Mutational analysis of a nanobody designed against UPF0235 protein C8N29_101217

Target, UPF0235 protein C8N29_101217 from Pseudomonadota: MATEAIQQHGSDLVLNLHVQPNAARSEFVGLHGQALKVRLHAPPVDGKANDELCRFLAHIFAVNKKSVQLLSGETTRTKRVRVQNVVCLPPSIIKILQGVVS

Starting binder, a 121-residue nanobody (VHH): EVQLVESGGRLVRTGGSLRLSCAASGFTSPIRGYGWFRQAPGKEREVVAAIQAADGSAWHADFVKGRFTISRDNAKNTVYLQMNSLKPEDTAVYYCAAALKDRSGEYRFYWGQGTQVTVSS

This is the structural model for those sequences.
């Protein structure tokens, strides 16, 4: 069935993320429980980490920044984010969902 | 201007198969990705499948997994949706969409006008 990491809502996707700030680059790195683990190139200050998260997601999903909305988790590492009108799913996410073995 | 033209929608029986096509033209920058969406009467539009144009990485919504397959032919700037094991609840207008950058470097979505798929019992 669908993982809890990615849920479809109409033409949009909702992502369950576990965020790790203070990274050398922003990247998806695997699963953390039932969430996608994402490292962010941003200090562990919630406003800056949230800004970088939205910028990074807009970039890799090929959408405008307005199409990325933080739904919950503003001050926590566990976040839910909506990405509108998805026509691109990044290969890094697909590989994580299919598992590392293949 | 950018045009997306769907074709292939028709009436089919439950369990049947259908292939939708969508040809893109008039674009001035490379298409980043394609998607198939559908909208049934009284429901909101929903994504069915999406594919990145460059490498063919594809994603399918759970409600069509194992039954529908998105693909693309970059030489023809065309995206396809192979629909197998059709069910009455698949009845909808199917739309293709493409994302590409405009002259300002911002991504824009372009939609086709839709093609009707009707699955009878």
């Amino acid at each position: 069935m669908a993982t809890e990491a990615i849920q479809q809502h109409g033409s949009d996707l909702v992502l369950n993320l576990h965020v790790q700030p203070n990274a050398a680059r922003s990247e998806f790195v695997g699963l953390h429980g039932q969430a996608l683990k994402v490292r962010l190139h941003a200090p562990p200050v919630d406003g800056k980490a949230n800004d970088e998260l939205c910028r990074f997601l807009a970039h890799i999903f090929a959408v405008n920044k307005k199409s990325v909305q933080l739904l919950s988790g503003e001050t926590t590492r566990t976040k839910r984010v909506r990405v509108q009108n998805v026509v691109c799913l990044p290969p890094s996410i697909i590989k994580i969902l299919q598992g590392v073995v293949s | 201007e950018v045009q997306l033209v769907e074709s292939g929608g028709r009436l089919v029986r439950t369990g049947g198969s259908l292939r939708l096509s969508c040809a893109a033209s008039g674009f001035t920058s490379p298409i980043r990705g394609y998607g198939w969406f559908r909208q049934a009467p009284g429901k909101e539009r929903e994504v069915v499948a999406a594919i990145q144009a460059a490498d063919g990485s594809a994603w399918h919504a759970d409600f069509v997994k194992g039954r529908f397959t998105i693909s693309r032919d970059n030489a023809k700037n065309t995206v396809y949706l192979q629909m197998n094991s059709l069910k009455p609840e698949d009845t909808a207008v199917y739309y293709c969409a493409a994302a590409l950058k405009d002259r300002s470097g911002e991504y824009r979505f372009y939609w086709g006008q839709g093609t009707q798929v009707t699955v009878s019992s």

The modelled site on the target comprised the largely nonpolar N85–P90 loop, the helix end and loop at A58–N64, helical residues including P91 and I94, and an edge around Q8–S11. Residues are numbered sequentially along each chain. All structures and binding effects were predicted from computed models of the interface, not measured. The starting nanobody could not be placed reliably on the target and served as the initial lead.

The first variant carried A99L in CDR3, where the alanine had no assignable contacts. With this mutation included, the binder was predicted to underperform the starting design. The larger aliphatic side chain still gave no reliable pose, so the loss had no structural explanation.

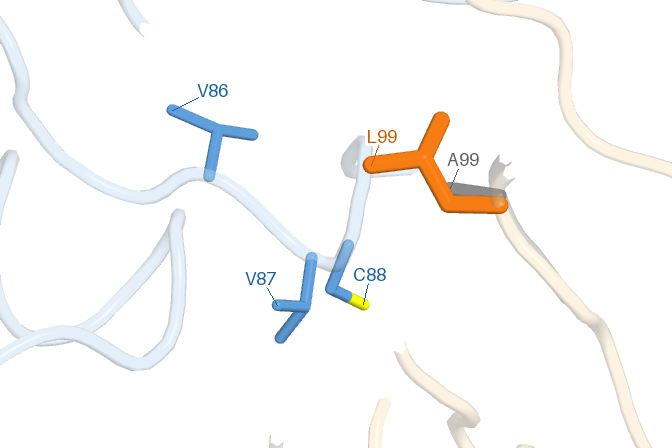
A99L is shown near target V86, V87 and C88, with the old side chain gray, the new one orange and target residues blue. These views use one predicted model apiece and draw its polar contacts as dashes; the description keeps to bonds found in a majority of the models.

Y107S replaced a CDR3 tyrosine, likewise without defined partners, with a small polar residue. The predicted outcome was a loss of affinity relative to the start. Placement remained uncertain, and no particular contact could account for the change.

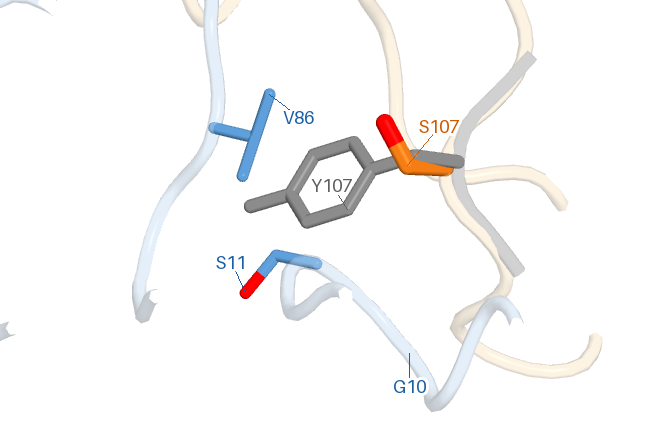
Y107S is shown with target G10, S11 and V86.

Y34V in CDR1 and F109Q in CDR3 removed two aromatic rings from the starting design. For this pair, predicted binding was much higher, and the variant became the current lead. A defined pose emerged in which Q109 hydrogen-bonded to the backbone of target A62 and packed against target V87, which V34 only grazed. Glutamine's amide can make a bond that phenylalanine cannot, a plausible source of the gain, although this variant did not separate the two mutations.

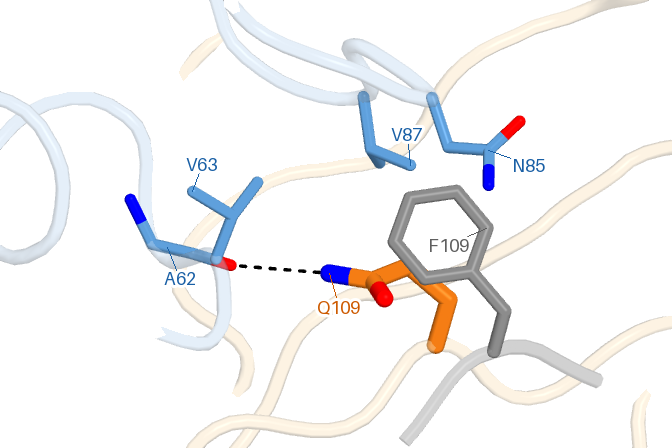
F109Q is shown with target A62, V63, N85 and V87.

G35A, I51Y and E106Y enlarged one residue in each CDR. G35 and I51 had lightly touched target V87, and E106 had grazed target N64. The prediction flagged a loss of affinity. A35 packed against target V87, and both Y106 and the Y107 backbone bonded to target N64, but Y51 found no steady partner and binder V47 lost its packing on target S11. The added contacts apparently did not offset the costs.

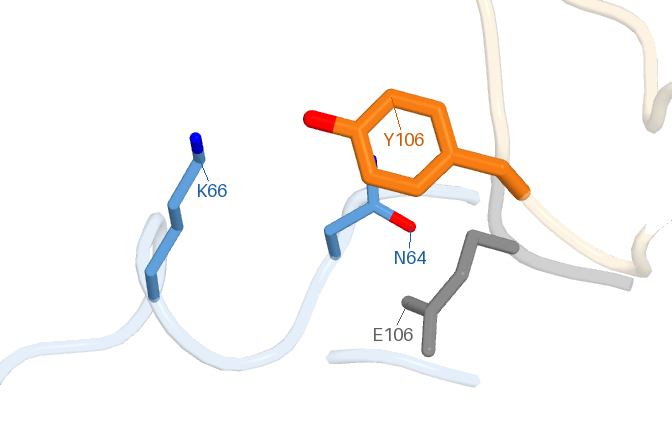
E106Y is shown with target N64 and K66.

W59G removed a CDR2 ring that lay against target L13 and L89, while Q109I removed the amide bonded to target A62. Together they greatly weakened predicted binding. The pose was no longer reliable, possibly because a nonpolar contact and a polar anchor were lost at once.

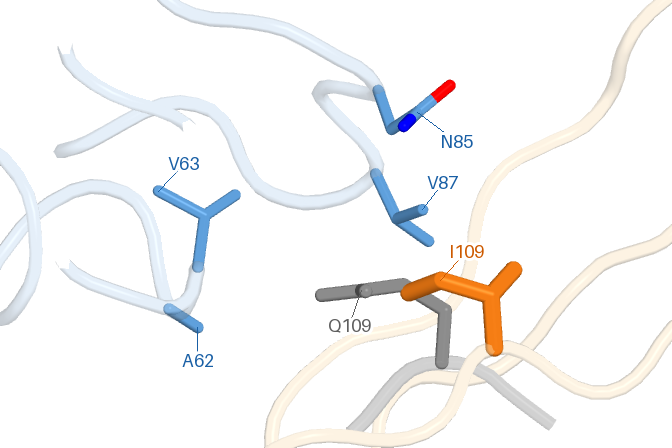
Q109I is shown with target A62, V63, N85 and V87.

W59L changed the same tryptophan, this time alongside R32F in CDR1. R32 had bonded to the backbone of target H59 and rested against target A62. With both mutations present, the binder was expected to fall far below the current lead. No dependable pose remained. Phenylalanine cannot reproduce arginine's hydrogen bond, and leucine may have fitted poorly in place of a flat ring.

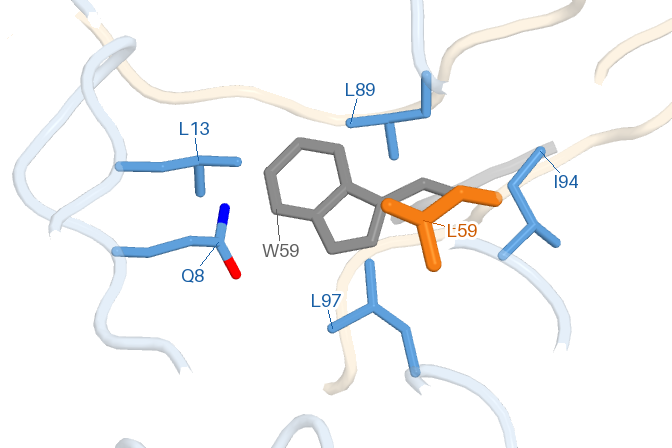
W59L is shown with target L13, L89 and I94.

Q109R altered only the glutamine that engaged target A62 and V87. The predicted outcome was essentially unchanged affinity, and the mutation was not kept. R109 bonded to the backbones of target F61, A62 and N85 and packed on target V63 and V87, while binder E44 reached target G10. The cost of confining and desolvating a long, charged side chain may have cancelled the extra bonds.

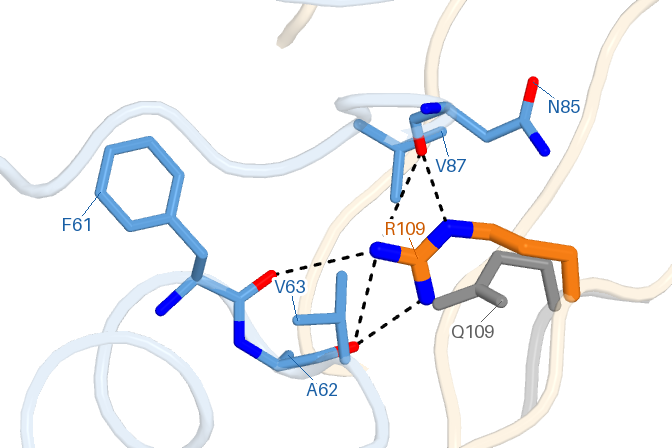
Q109R is shown with target F61, A62, V63, N85 and V87.

R32G and Y107V shortened two residues that met target A62. R32 had also bonded to target H59, and Y107 had covered target V63. For this pair, computed binding was much lower. The nanobody lost its defined placement, consistent with a need for substantial side chains around this helix end, though neither mutation was isolated.

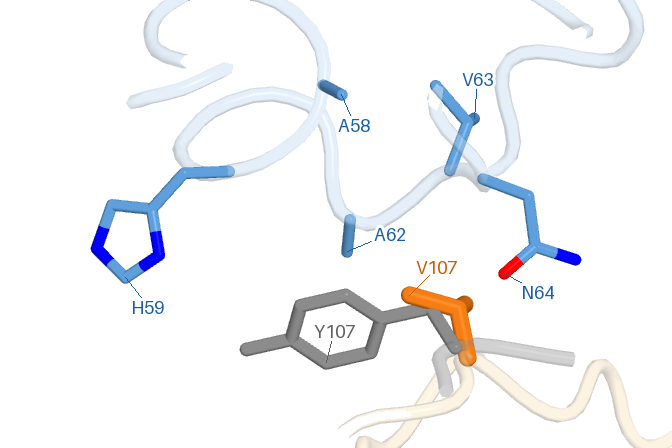
Y107V is shown with target H59, A62, V63 and N64.

The next variant combined G33V, S57Y and E106L. G33 had skimmed target V87 and C88, S57 had packed against target P91, and E106 had grazed target N64. The calculation flagged a large affinity loss. No reliable pose was found. Crowding by the larger residues at 33 or 57 was a possible cause.

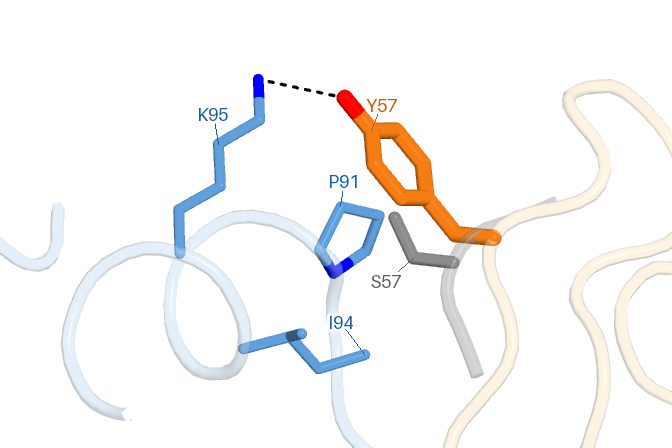
S57Y is shown with target P91, I94 and K95.

Q52N, W59H and E106D each introduced a smaller, related side chain. Q52 had contacted target P91, W59 target L13 and L89, and E106, marginally, target N64. The set strengthened predicted binding, and all three mutations entered the current lead. N52 bonded to the backbone of target L89 and packed on target C88 and P91. Binder H59 retained target L89, D106 stayed peripheral, and binder V47 lost a bond to target Q8 and its packing on target S11. The shorter amide may have been better placed to meet the loop backbone, but the gain belonged to the set as a whole.

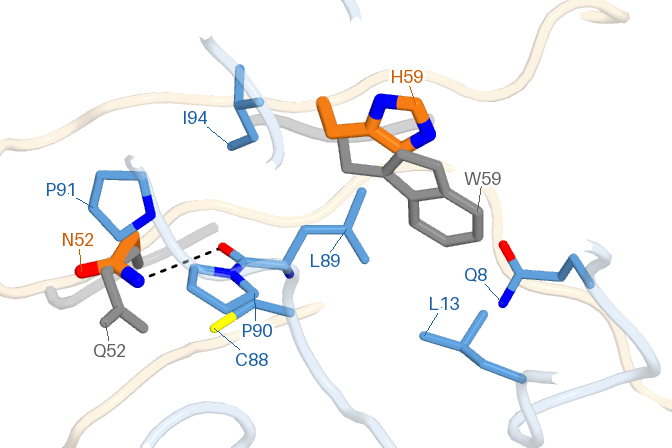
Q52N and W59H are shown with target L13, C88, L89, P91 and I94.

G33S and V34W enlarged two residues at the fringe of target V87, and D55Y replaced an aspartate lying against target P91. Carrying these mutations, the binder was predicted to trail the current lead. S33 packed on target C88, but W34 still only grazed target V87, and Y55 made little contact with target P91. The rings seemed to add bulk without improving the fit.

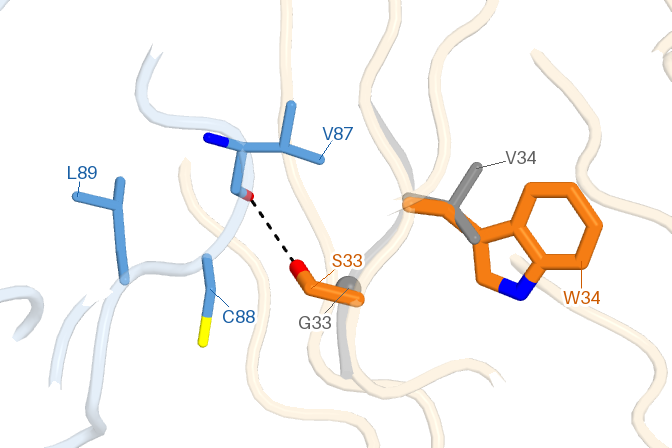
G33S and V34W are shown with target V87, C88 and L89.

G33L and I51W changed two residues that had lightly touched target C88. The predicted outcome was a large loss of affinity. L33 packed against target A62 and C88, W51 had no steady partner, and the nanobody shifted. Contacts formed with target H59 and I60, but N52 lost its bond to target L89, R32 its packing on target A62, and F37 its packing on target S11. The added volume probably displaced the binder from a better arrangement.

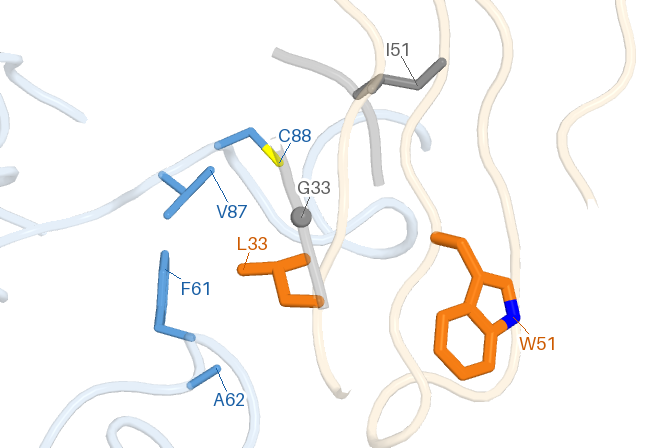
G33L and I51W are shown with target F61, A62, V87 and C88.

K101R exchanged a CDR3 lysine that had no consistent contact. For this mutation, predicted binding was steady, and the current lead was retained. R101 just reached target H59, and binder E44 met target G10. A swap that conserved charge at the rim presumably mattered little.

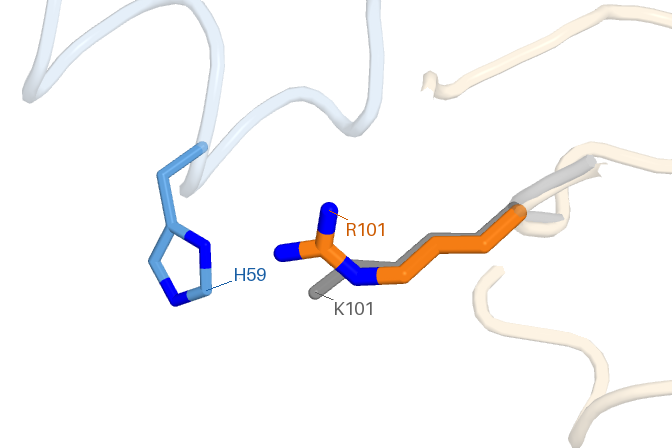
K101R is shown with target H59.

G33R alone replaced the glycine beside target V87 and C88. The prediction flagged a large drop in affinity. The pose became indeterminate, suggesting too little room for a long, charged side chain. This agreed with the losses in the combinations containing valine, serine or leucine here.

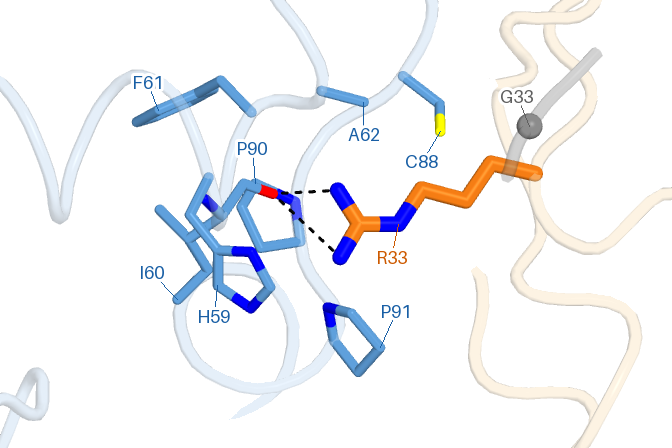
G33R is shown with target H59, I60, A62, C88 and P91.

V34Y restored the original tyrosine where valine had grazed target V87. The reversion strengthened modelled binding and was carried into the current lead. Y34 touched target V87 and C88 only lightly, but binder A97 now packed on target V87, so the benefit may have been indirect. This also pointed to F109Q as the source of the earlier paired gain.

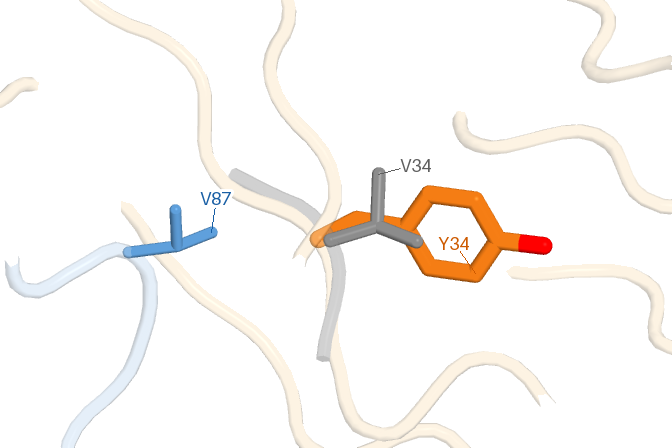
V34Y is shown with target V87.

A50L, A98D and Y107A were introduced together. A50 had packed on target C88, A98 had skimmed target V87, and Y107 had covered target A62 and V63. With this set included, the binder was expected to perform far worse than the current lead. It had no dependable pose. Crowding at 50, a charge near nonpolar surface at 98 and loss of the ring at 107 were all plausible causes.

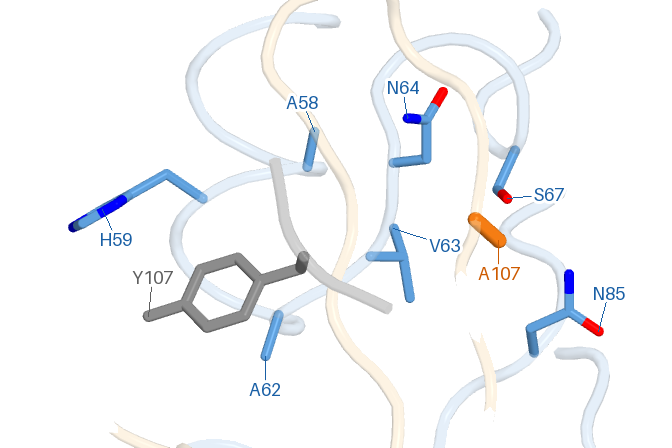
Y107A is shown with target H59, A62, V63 and N64.

Q109L placed a nonpolar residue of similar size where glutamine had bonded to target A62 and packed on target N85 and V87. The predicted outcome was a loss of affinity. Leucine kept the packing but not the bond, suggesting that the amide mattered. Contacts of binder R32, V47 and A50 also rearranged, and N52 lost its bond to target L89.

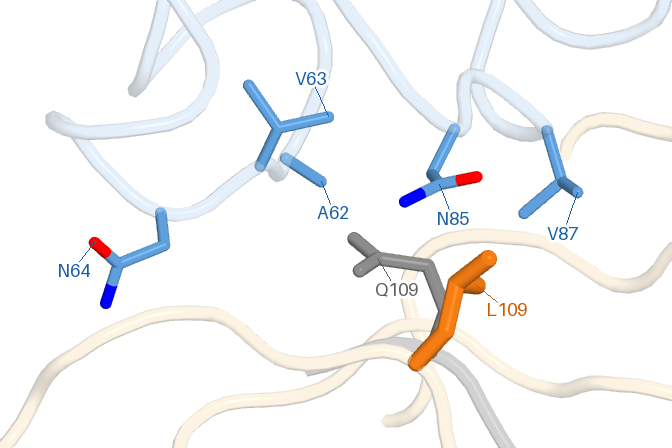
Q109L is shown with target A62, V63, N85 and V87.

Q109E kept the shape of the same glutamine but turned its amide into a carboxylate. For this mutation, predicted binding was much lower. The binder could no longer be placed reliably. Unlike glutamine and arginine, charged glutamate cannot donate a hydrogen bond, and it was probably unfavorable beside the target's backbone carbonyls.

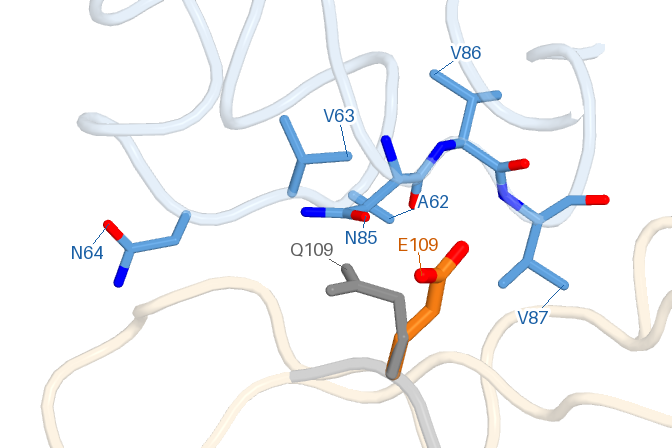
Q109E is shown with target A62, V63, N85 and V87.

A97I and A99L enlarged two CDR3 alanines that lay against target V87. The pair weakened predicted binding. The pose shifted, leaving I97 barely in reach of target V87 and L99 against target A62. Binder F37 and E44 gained contacts, but R32 lost its bonds to target H59 and I60 and its packing on target A62. The alanines had probably left room for target V87 to sit close.

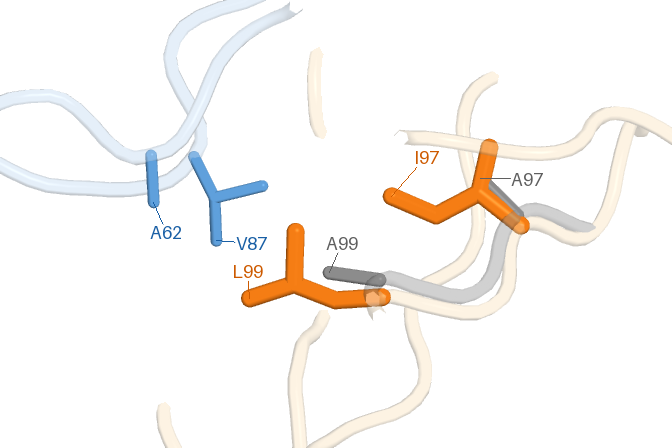
A97I and A99L are shown with target A62 and V87.

The best design overall was the lead obtained after V34Y. It differed from the start by Q52N, W59H, E106D and F109Q, had a confidently modelled interface, and was predicted to bind far better.

Final binder: EVQLVESGGRLVRTGGSLRLSCAASGFTSPIRGYGWFRQAPGKEREVVAAINAADGSAHHADFVKGRFTISRDNAKNTVYLQMNSLKPEDTAVYYCAAALKDRSGDYRQYWGQGTQVTVSS

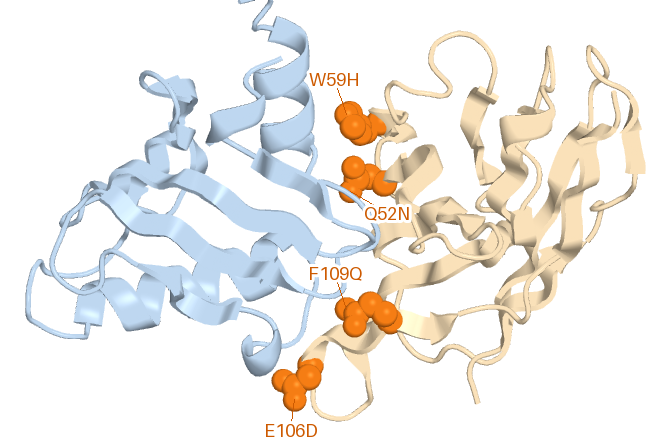
The final complex is shown with the target pale blue, the binder pale orange and the side chains that differ from the start as orange spheres.

Overall, the predictions favored hydrogen bonds to the target's backbone around a closely fitted nonpolar loop. Binder Q109 bonded to target A62, R32 to target H59 and I60, and N52 to target L89. The evidence was clearest at 109, where the donors glutamine and arginine fared alike, leucine worse and glutamate far worse. The favored packing placed small residues against the loop, with A50 on target C88 and A97 and A99 on target V87. Rings lay around them, with Y107 on target A62 and V63, binder H59 on target L89 and I94, and framework F37 on target S11 and V87. Binder V47 and D55 completed the interface at target Q8 and P91, and tyrosine was preferred to valine at binder position 34. The predictions argued against a nonpolar or acidic residue at 109 and against replacing G33. Less directly, since the mutations mostly came in groups, they also disfavored enlarging the three alanines, placing rings at 51, and removing R32 or Y107.